The target is oligoribonuclease from Buchnera aphidicola subsp. Schizaphis graminum: MTINNENLIWIDLEMTGLNSEIHRIIEIATVITDTKLNIISEGPVIAIHQKEEHIVIMDEWNTKIHKKNGLIKRVQKSIYNESKAESKTIFFLKKWVPIQSSPICGNSVYQDRKFLARYMPNLENYFHYRCIDVSTIKELVNRWCPSFKKIKKQNHTALEDIHESIIELNFYKKIFFDTIKYSK

The starting design is a 63-residue minibinder: PTPDELERNRRQWAAMREMIAVSDQLHATGGVNEESSRIWPELIPAFAAGDYDRANEFIDRLR

A model of the two together, with the target as the first chain:
């Protein structure tokens, strides 16, 4: 497979909380799709080591979830700091997508981008300034198609969250963007 | 979440995956025809209402 400037970079972060000033990234995953949302390649899934002081400030909900899915143990054992995880991720992305070609893709990616800007600025700069945020489409569906039963996210790792985001957007593509083509 | 809610969630995602797969199959094989054009618009509201049994019946007919 060759580099393609139309390929899309999907990203998800797991964090110790929602405030980028005090919370830290503990997992990063990336996936490359084509414009039709076919998965081309899955990037490294990296647990990111953090000092105990950053782990203990997680609220009870985040602590239970990250312990249950094994992420806290992976964080404690990880040899990757933020800089190393950033470099490994960029090395993967360079195989598939030129710098500043892909929008940042995912779910609620504004939050992810805030954390990247603070802790992984080179990776943040790798994306085009625009985004493809699946939560935007979800919010429109909730308001414009209120009889539509809400799609509820399952509790997952960063990689599984990416797969769910791609599936959800692909589903919206099939039912809202492609369906005109079924009509004569 | 209750066991019933978890099962409904699993069925929702399974149906989503199948709808994507069937749509891709129809487009790739040139299978968009009079029958699939009648079934697909019925499938969407069944899924939207959470009637996954009915949605799956439509999915099976599109395969």
């Amino acid at each position: 497979m060759t580099i393609n400037n139309e390929n899309l970079i999907w990203i998800d972060l797991e964090m110790t909380g929602l405030n980028s000033e005090i919370h830290r990234i503990i997992e990063i995953a990336t996936v490359i799709t084509d414009t039709k949302l076919n998965i081309i390649s899955e990037g490294p899934v990296i647990a990111i080591h953090q000092k105990e002081e950053h782990i203990v400030i997680m609220d009870e909900w985040n602590t239970k979830i990250h312990k249950k899915n094994g992420l806290i143990k992976r964080v404690q054992k990880s040899i990757y700091n933020e800089s190393k995880a950033e470099s490994k991720t960029i090395f993967f992305l360079k195989k598939w997508v030129p710098i500043q070609s892909s929008p940042i893709c995912g779910n609620s990616v504004y939050q992810d981008r805030k954390f990247l800007a603070r802790y992984m600025p080179n990776l943040e700069n790798y994306f085009h300034y625009r985004c493809i945020d699946v939560s935007t489409i979800k919010e429109l569906v909730n308001r414009w198609c209120p009889s539509f039963k809400k799609i509820k996210k399952q509790n997952h790792t960063a990689l599984e969250d990416i797969h769910e985001s791609i599936i959800e957007l692909n589903f919206y593509k099939k039912i809202f963007f492609d369906t005109i083509k079924y009509s004569k | 979440p209750t066991p019933d809610e978890l099962e409904r969630n699993r069925r929702q995602w399974a149906a989503m995956r199948e709808m994507i797969a069937v749509s891709d199959q129809l487009h790739a094989t040139g299978g968009v025809n009079e029958e699939s054009s009648r079934i697909w618009p019925e499938l969407i509201p069944a899924f939207a209402a959470g009637d996954y049994d009915r949605a799956n019946e439509f999915i099976d007919r599109l395969r």

The site is a target helix carrying I167, F171, K174 and I175, flanked by a lysine-rich loop (F148 to Q154) and a tail that includes Y182. The binder's first helix lays W13, M16, M19 and I20 across it, while its second helix reaches from the tail to the loop. Throughout, residues numbered above 63 belong to the target, and all substitutions are in the binder.

Every structure and outcome here comes from computation, not measurement. Each variant is built on and compared with the reference, the best design so far.

## Variant 1: Q12V

With Q12V, computed binding goes down. In the first helix, glutamine hydrogen-bonds to the backbone of target K150 and rests against I151. Valine cannot make that bond and only grazes I151, so both reach and polarity seem useful here.

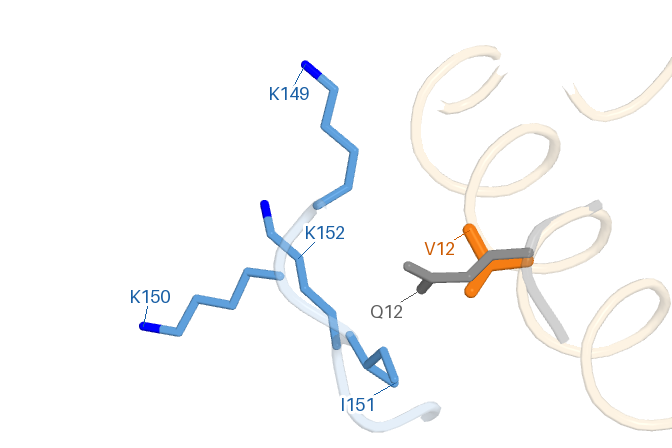
Q12V beside target K149 to K152, with the old side chain gray, the new one orange and the target's residues blue. Throughout, dashed lines are the polar contacts of just the one model drawn; the text follows the consensus of the predictions, so the two can differ.

## Variant 2: I20W/A48I

I20W/A48I is predicted to bind far worse. I20 nestles among target I167, N170, F171 and K174, while A48 meets F148 and shares a backbone hydrogen bond with K149. The variant cannot be placed reliably on the target. Crowding is plausible, but either substitution could be responsible.

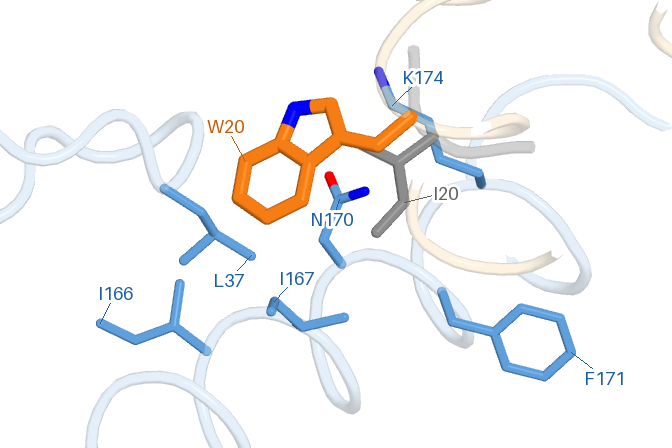
I20W with target residues including I167, N170, F171 and K174.

## Variant 3: T2S/S37A

T2S/S37A is predicted to bind better and becomes the reference. Position 2 makes no lasting target contact with either residue. In the second helix, S37 gives up a hydrogen bond to the backbone of target Y182, and alanine sits against that residue instead. A small nonpolar group may suit the tail, though the two substitutions are not tested separately.

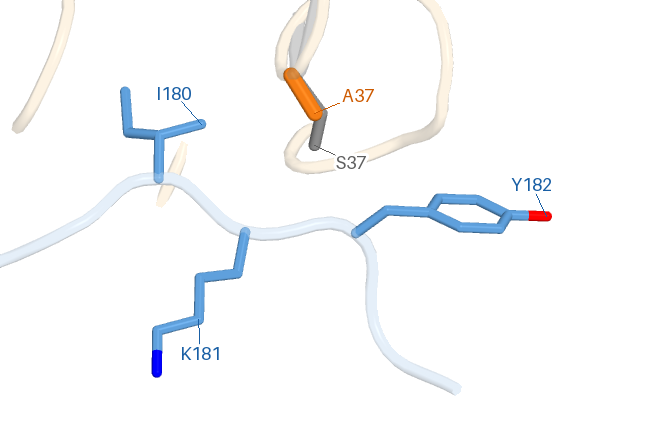
S37A beside target I180, K181 and Y182.

## Variant 4: R8Q

Computed binding goes up with R8Q, which is carried forward. The arginine has no steady partner in the reference, though it lies near target K149 in the starting design. Glutamine just brushes that lysine. Removing a positive charge beside a lysine-rich loop may ease repulsion.

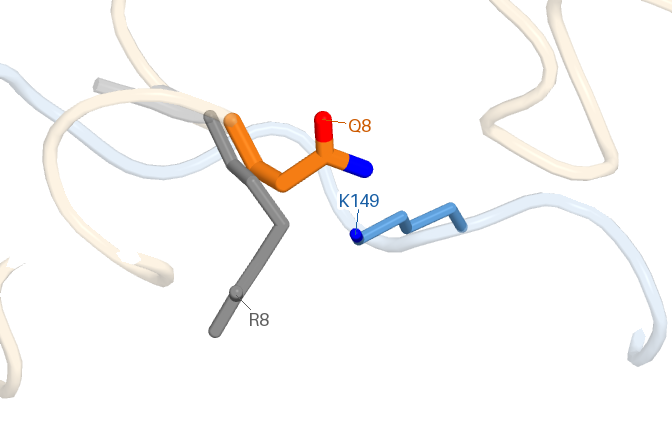
R8Q beside target K149.

## Variant 5: N9T

N9T leaves computed binding about the same and is not kept. Asparagine skims target K152, K153 and Q154, whereas threonine settles against Q154. Elsewhere, binder E34 gains a salt bridge to K184 and binder R17 loses touch with I167, with no evident net benefit.

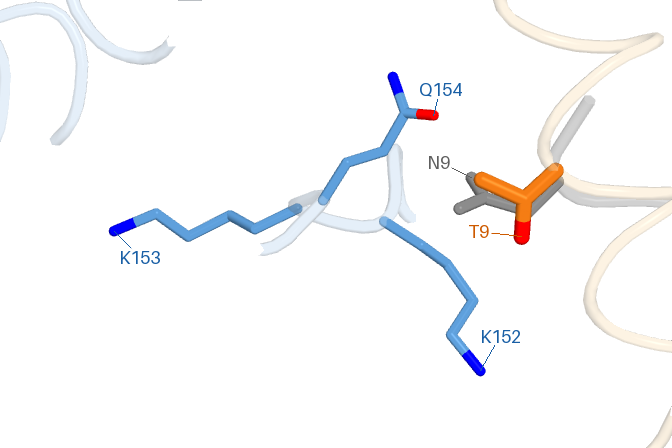
N9T beside target K152, K153 and Q154.

## Variant 6: N9W

N9W is predicted to bind about as well as the reference, so N9 stays. Tryptophan lies against target K152 and Q154 and hydrogen-bonds to the K152 backbone. However, binder W13 loses its own contact with Q154, so the new ring may largely be trading one interaction for another.

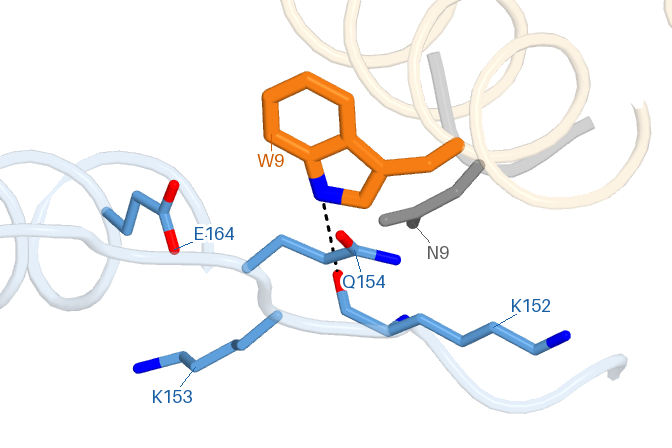
N9W with target K152, K153, Q154 and E164.

## Variant 7: E42Q/I44V

With E42Q/I44V, computed binding goes up, and both second-helix substitutions join the reference. Position 42 has no stable contact before or after, and valine meets target I175 as isoleucine does. The contacts do not explain the gain or show which substitution supplies it.

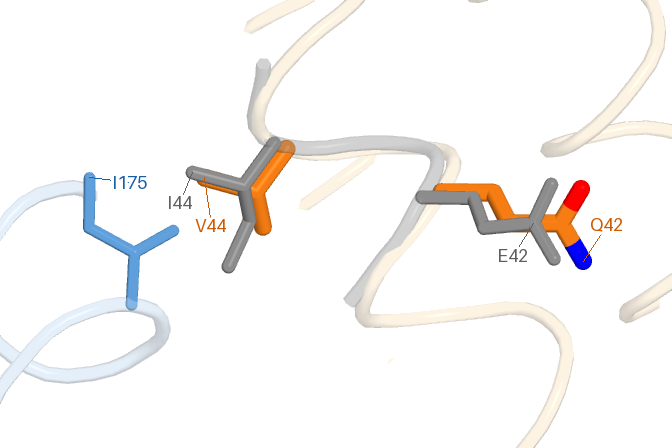
E42Q/I44V with target I175.

## Variant 8: N9T/R11Q

N9T/R11Q is predicted to bind worse. Threonine makes fuller contact with target K152 and Q154, position 11 stays out of the interface, and binder W40 loses K174. N9T alone is neutral on an earlier reference, which casts suspicion on R11Q or the combination without settling the matter.

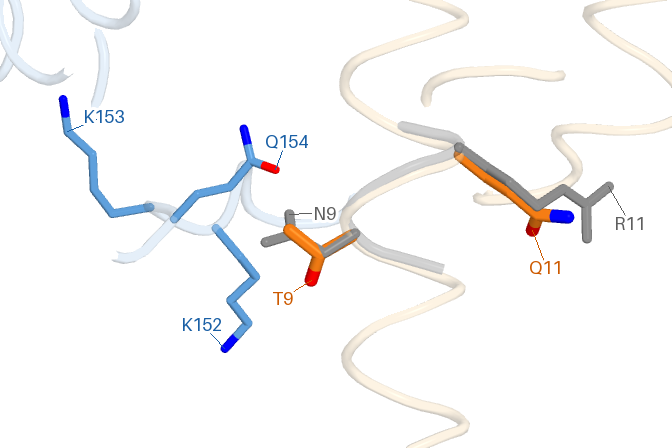
N9T/R11Q with target K152, K153 and Q154.

## Variant 9: P45A

P45A is predicted to bind better and is carried forward. Neither residue holds a contact with the target. Proline lacks the backbone hydrogen that helical bonding needs, so alanine may steady the second helix, which presents W40, V44 and F47.

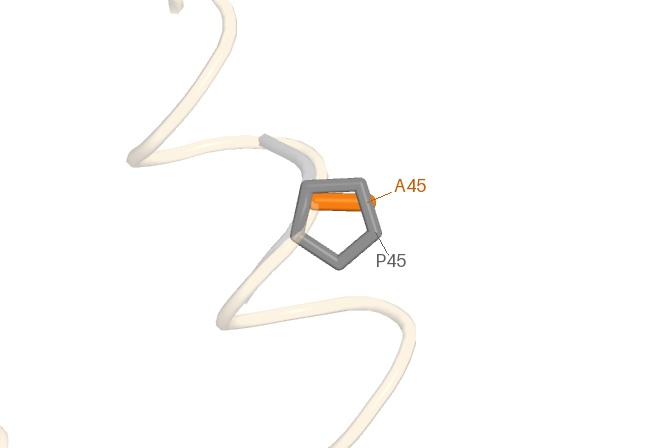
P45A, with no target residue near enough to draw.

## Variant 10: V44F/A48Y

Computed binding goes down sharply with V44F/A48Y. Phenylalanine keeps target I175 and adds F148. Tyrosine retains alanine's contacts, reaches C145 and S147, and hydrogen-bonds to the C145 backbone. Meanwhile, binder Q12 shifts a hydrogen bond from the backbone of K152 to that of K149, and W40 loses K174. The larger rings may gain local contact at the expense of the overall fit.

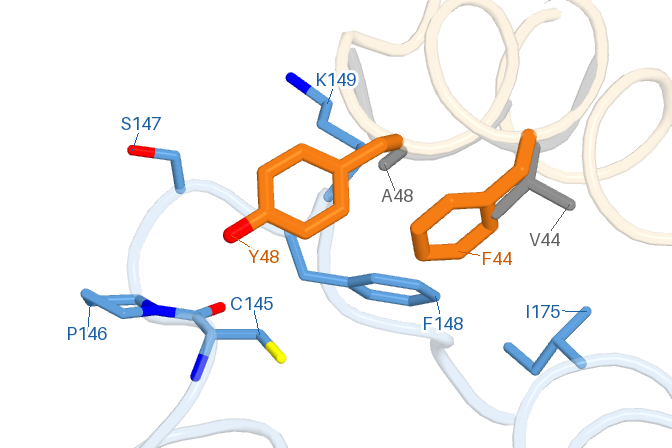
V44F/A48Y with target C145 to K149 and I175.

## Variant 11: H27V

The H27V variant is predicted to bind worse. Histidine, in the first helix, lightly touches target D178 and I180, while valine finds no steady partner. Binder E34 and A37 also lose Y182, so the cost may come from a rearranged target tail, despite new contacts with S183.

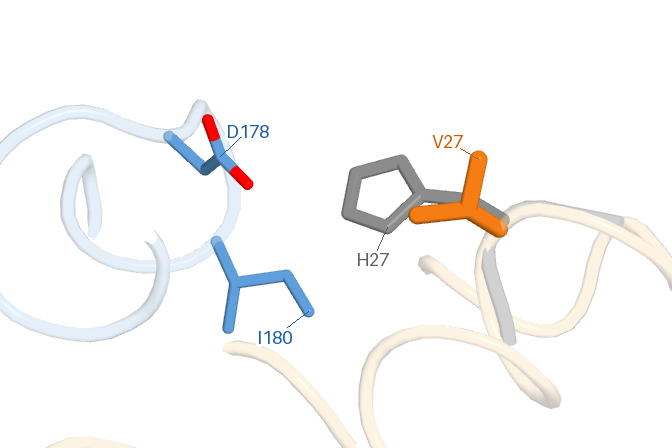
H27V beside target D178 and I180.

## Variant 12: N33W/A37V

N33W/A37V sends computed binding far down. The binder's loop residue N33 grazes target Y182, and tryptophan loses even that. A37 fits against I180, K181 and Y182, whereas valine keeps only a faint touch on Y182. This pair alone cannot show which change matters.

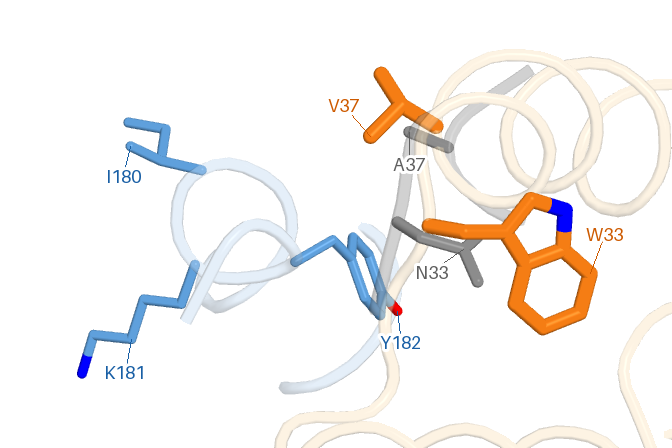
N33W/A37V with target I180, K181 and Y182.

## Variant 13: A37V

On its own, A37V is also predicted to bind far worse, so the loss does not require N33W. Valine again gives up most of alanine's contact with the tail, and binder W40 loses both I180 and its hydrogen bond to T179. Target Y182 now meets binder S23 and L26, suggesting that the branched side chain displaces the tail.

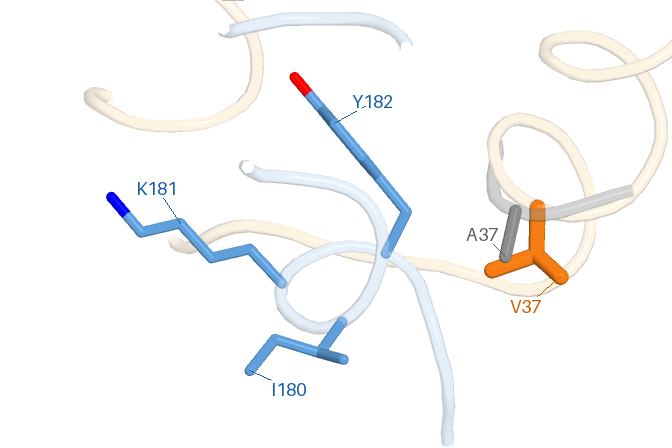
A37V beside target I180, K181 and Y182.

## Variant 14: P3A

Computed binding holds about level with P3A, and the reference stands. Neither residue engages the target. Proline is generally well tolerated at the start of a helix, which may be why replacing it matters less here than at position 45.

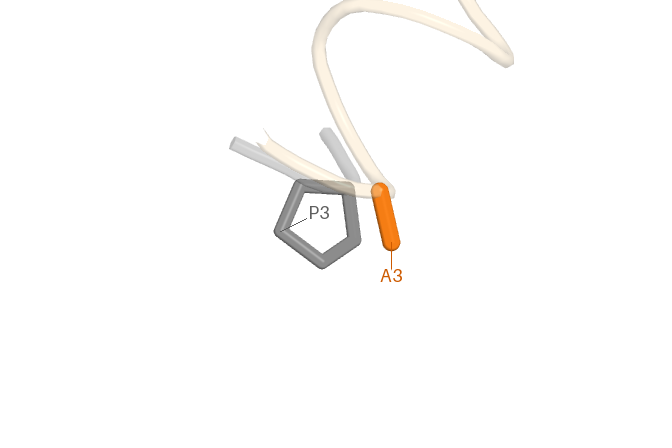
P3A, with no target residue within drawing range.

## Variant 15: N9W/A37W

N9W/A37W is predicted to bind far worse. W9 makes the same contacts as before. W37 hydrogen-bonds to the backbone of target I180 and touches K181 and Y182, but binder W13, M16 and I20 lose Q154, E168 and I167, respectively. Since N9W is neutral on an earlier reference, bulk at 37 is the likelier cause.

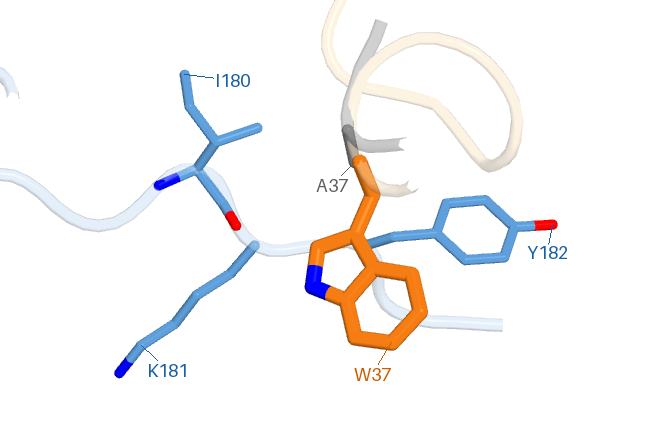
A37W beside target I180, K181 and Y182.

## Variant 16: F47H

F47H makes little difference to computed binding and is not adopted. Phenylalanine spans target F148 and F171, while histidine keeps only F171. A smaller, more polar ring appears adequate, perhaps because binder A48 still covers F148.

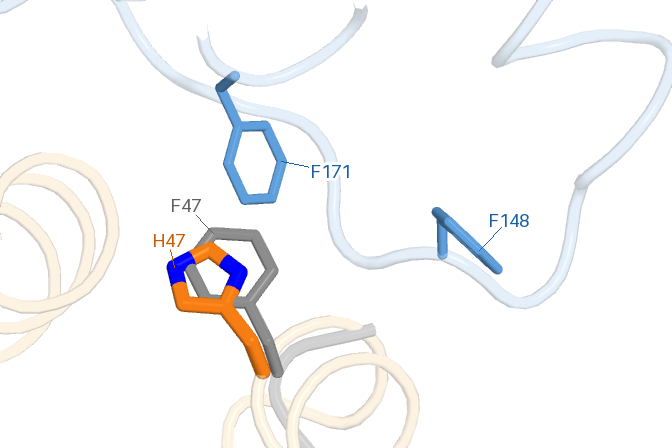
F47H with target F148 and F171.

## Variant 17: G50E/E57R

For G50E/E57R, computed binding goes down. The loop glycine only skims target K149, and glutamate leans against it without forming a salt bridge. Position 57, in the third helix, stays out of the interface. Losing glycine's flexibility or reversing the charge at 57 could each be costly.

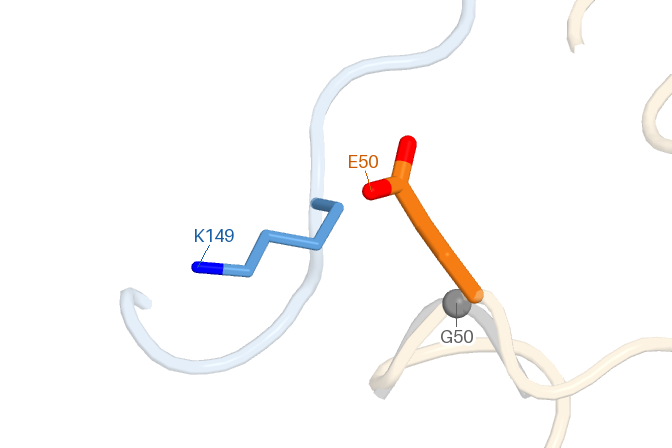
G50E beside target K149.

## Variant 18: N9D

N9D is predicted to bind worse. Aspartate rests against target K152 but forms no salt bridge, and asparagine's light contacts with K153 and Q154 disappear. Uncharged threonine and tryptophan are tolerated as single substitutions, so the penalty may come from partly shielding an unpaired charge from water.

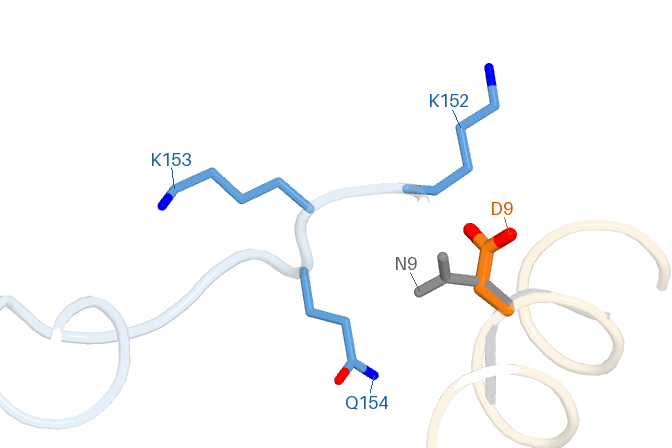
N9D beside target K152, K153 and Q154.

## Variant 19: W13R

Computed binding goes down with W13R. Tryptophan bridges the target's loop and helix, touching I151, Q154, E164 and I167 and hydrogen-bonding to the K152 backbone. Arginine retains only Q154. A new salt bridge between binder R17 and E164 apparently cannot make up for the broad aromatic surface.

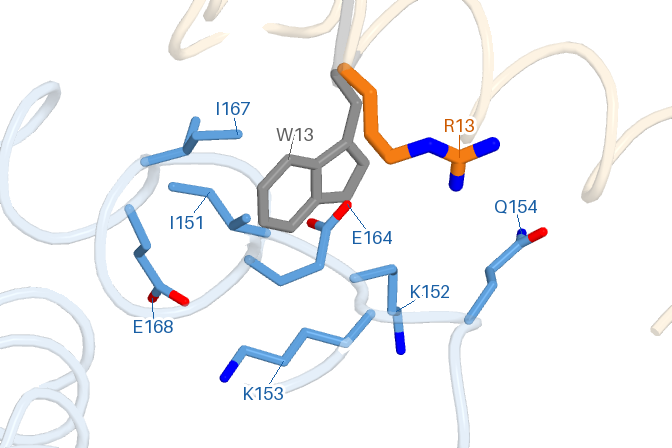
W13R with target I151 to Q154, E164, I167 and E168.

## What this target wants

The best design is variant 9, which carries T2S/R8Q/S37A/E42Q/I44V/P45A and is predicted, with a confidently modelled interface, to bind far better than the start.

Its sequence is: PSPDELEQNRRQWAAMREMIAVSDQLHATGGVNEESARIWPQLVAAFAAGDYDRANEFIDRLR

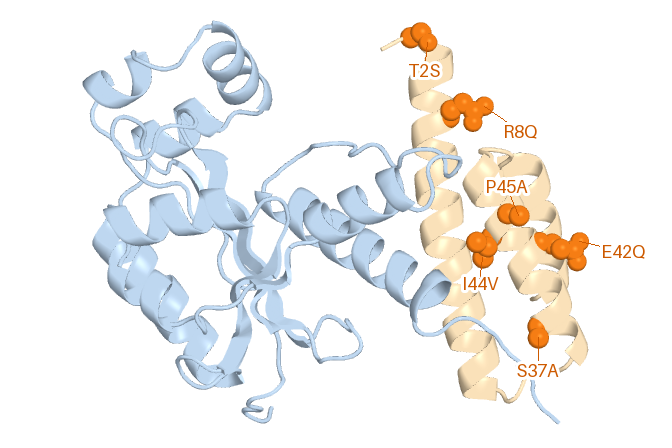
The final complex, with the target pale blue, the binder pale orange and side chains that differ from the start as orange spheres.

The predictions favor a hydrophobic face on the binder's first helix: a large aromatic at 13, with M16, M19 and I20, together covering target I151, I167 and F171. Polar residues border it, with Q12 bonding to the loop backbone and D24 pairing with target K174.

On the second helix, they favor alanine at 37 against the target's tail, W40 against K174 and I180, and compact V44 and A48 against I175 and F148. Position 47 accepts either ring tried. Outside the main contacts, they prefer glutamine to arginine at 8 and alanine to proline at 45.

The predictions argue against enlarging A37, or trading Q12 or H27 for valine or W13 for arginine. Extra bulk at 20, 44 and 48 also looks risky, although it is tested only in pairs, and neither variant that adds an acid beside the target's lysine-rich loop helps. Preserving the fit of both helices appears to matter more than adding contacts.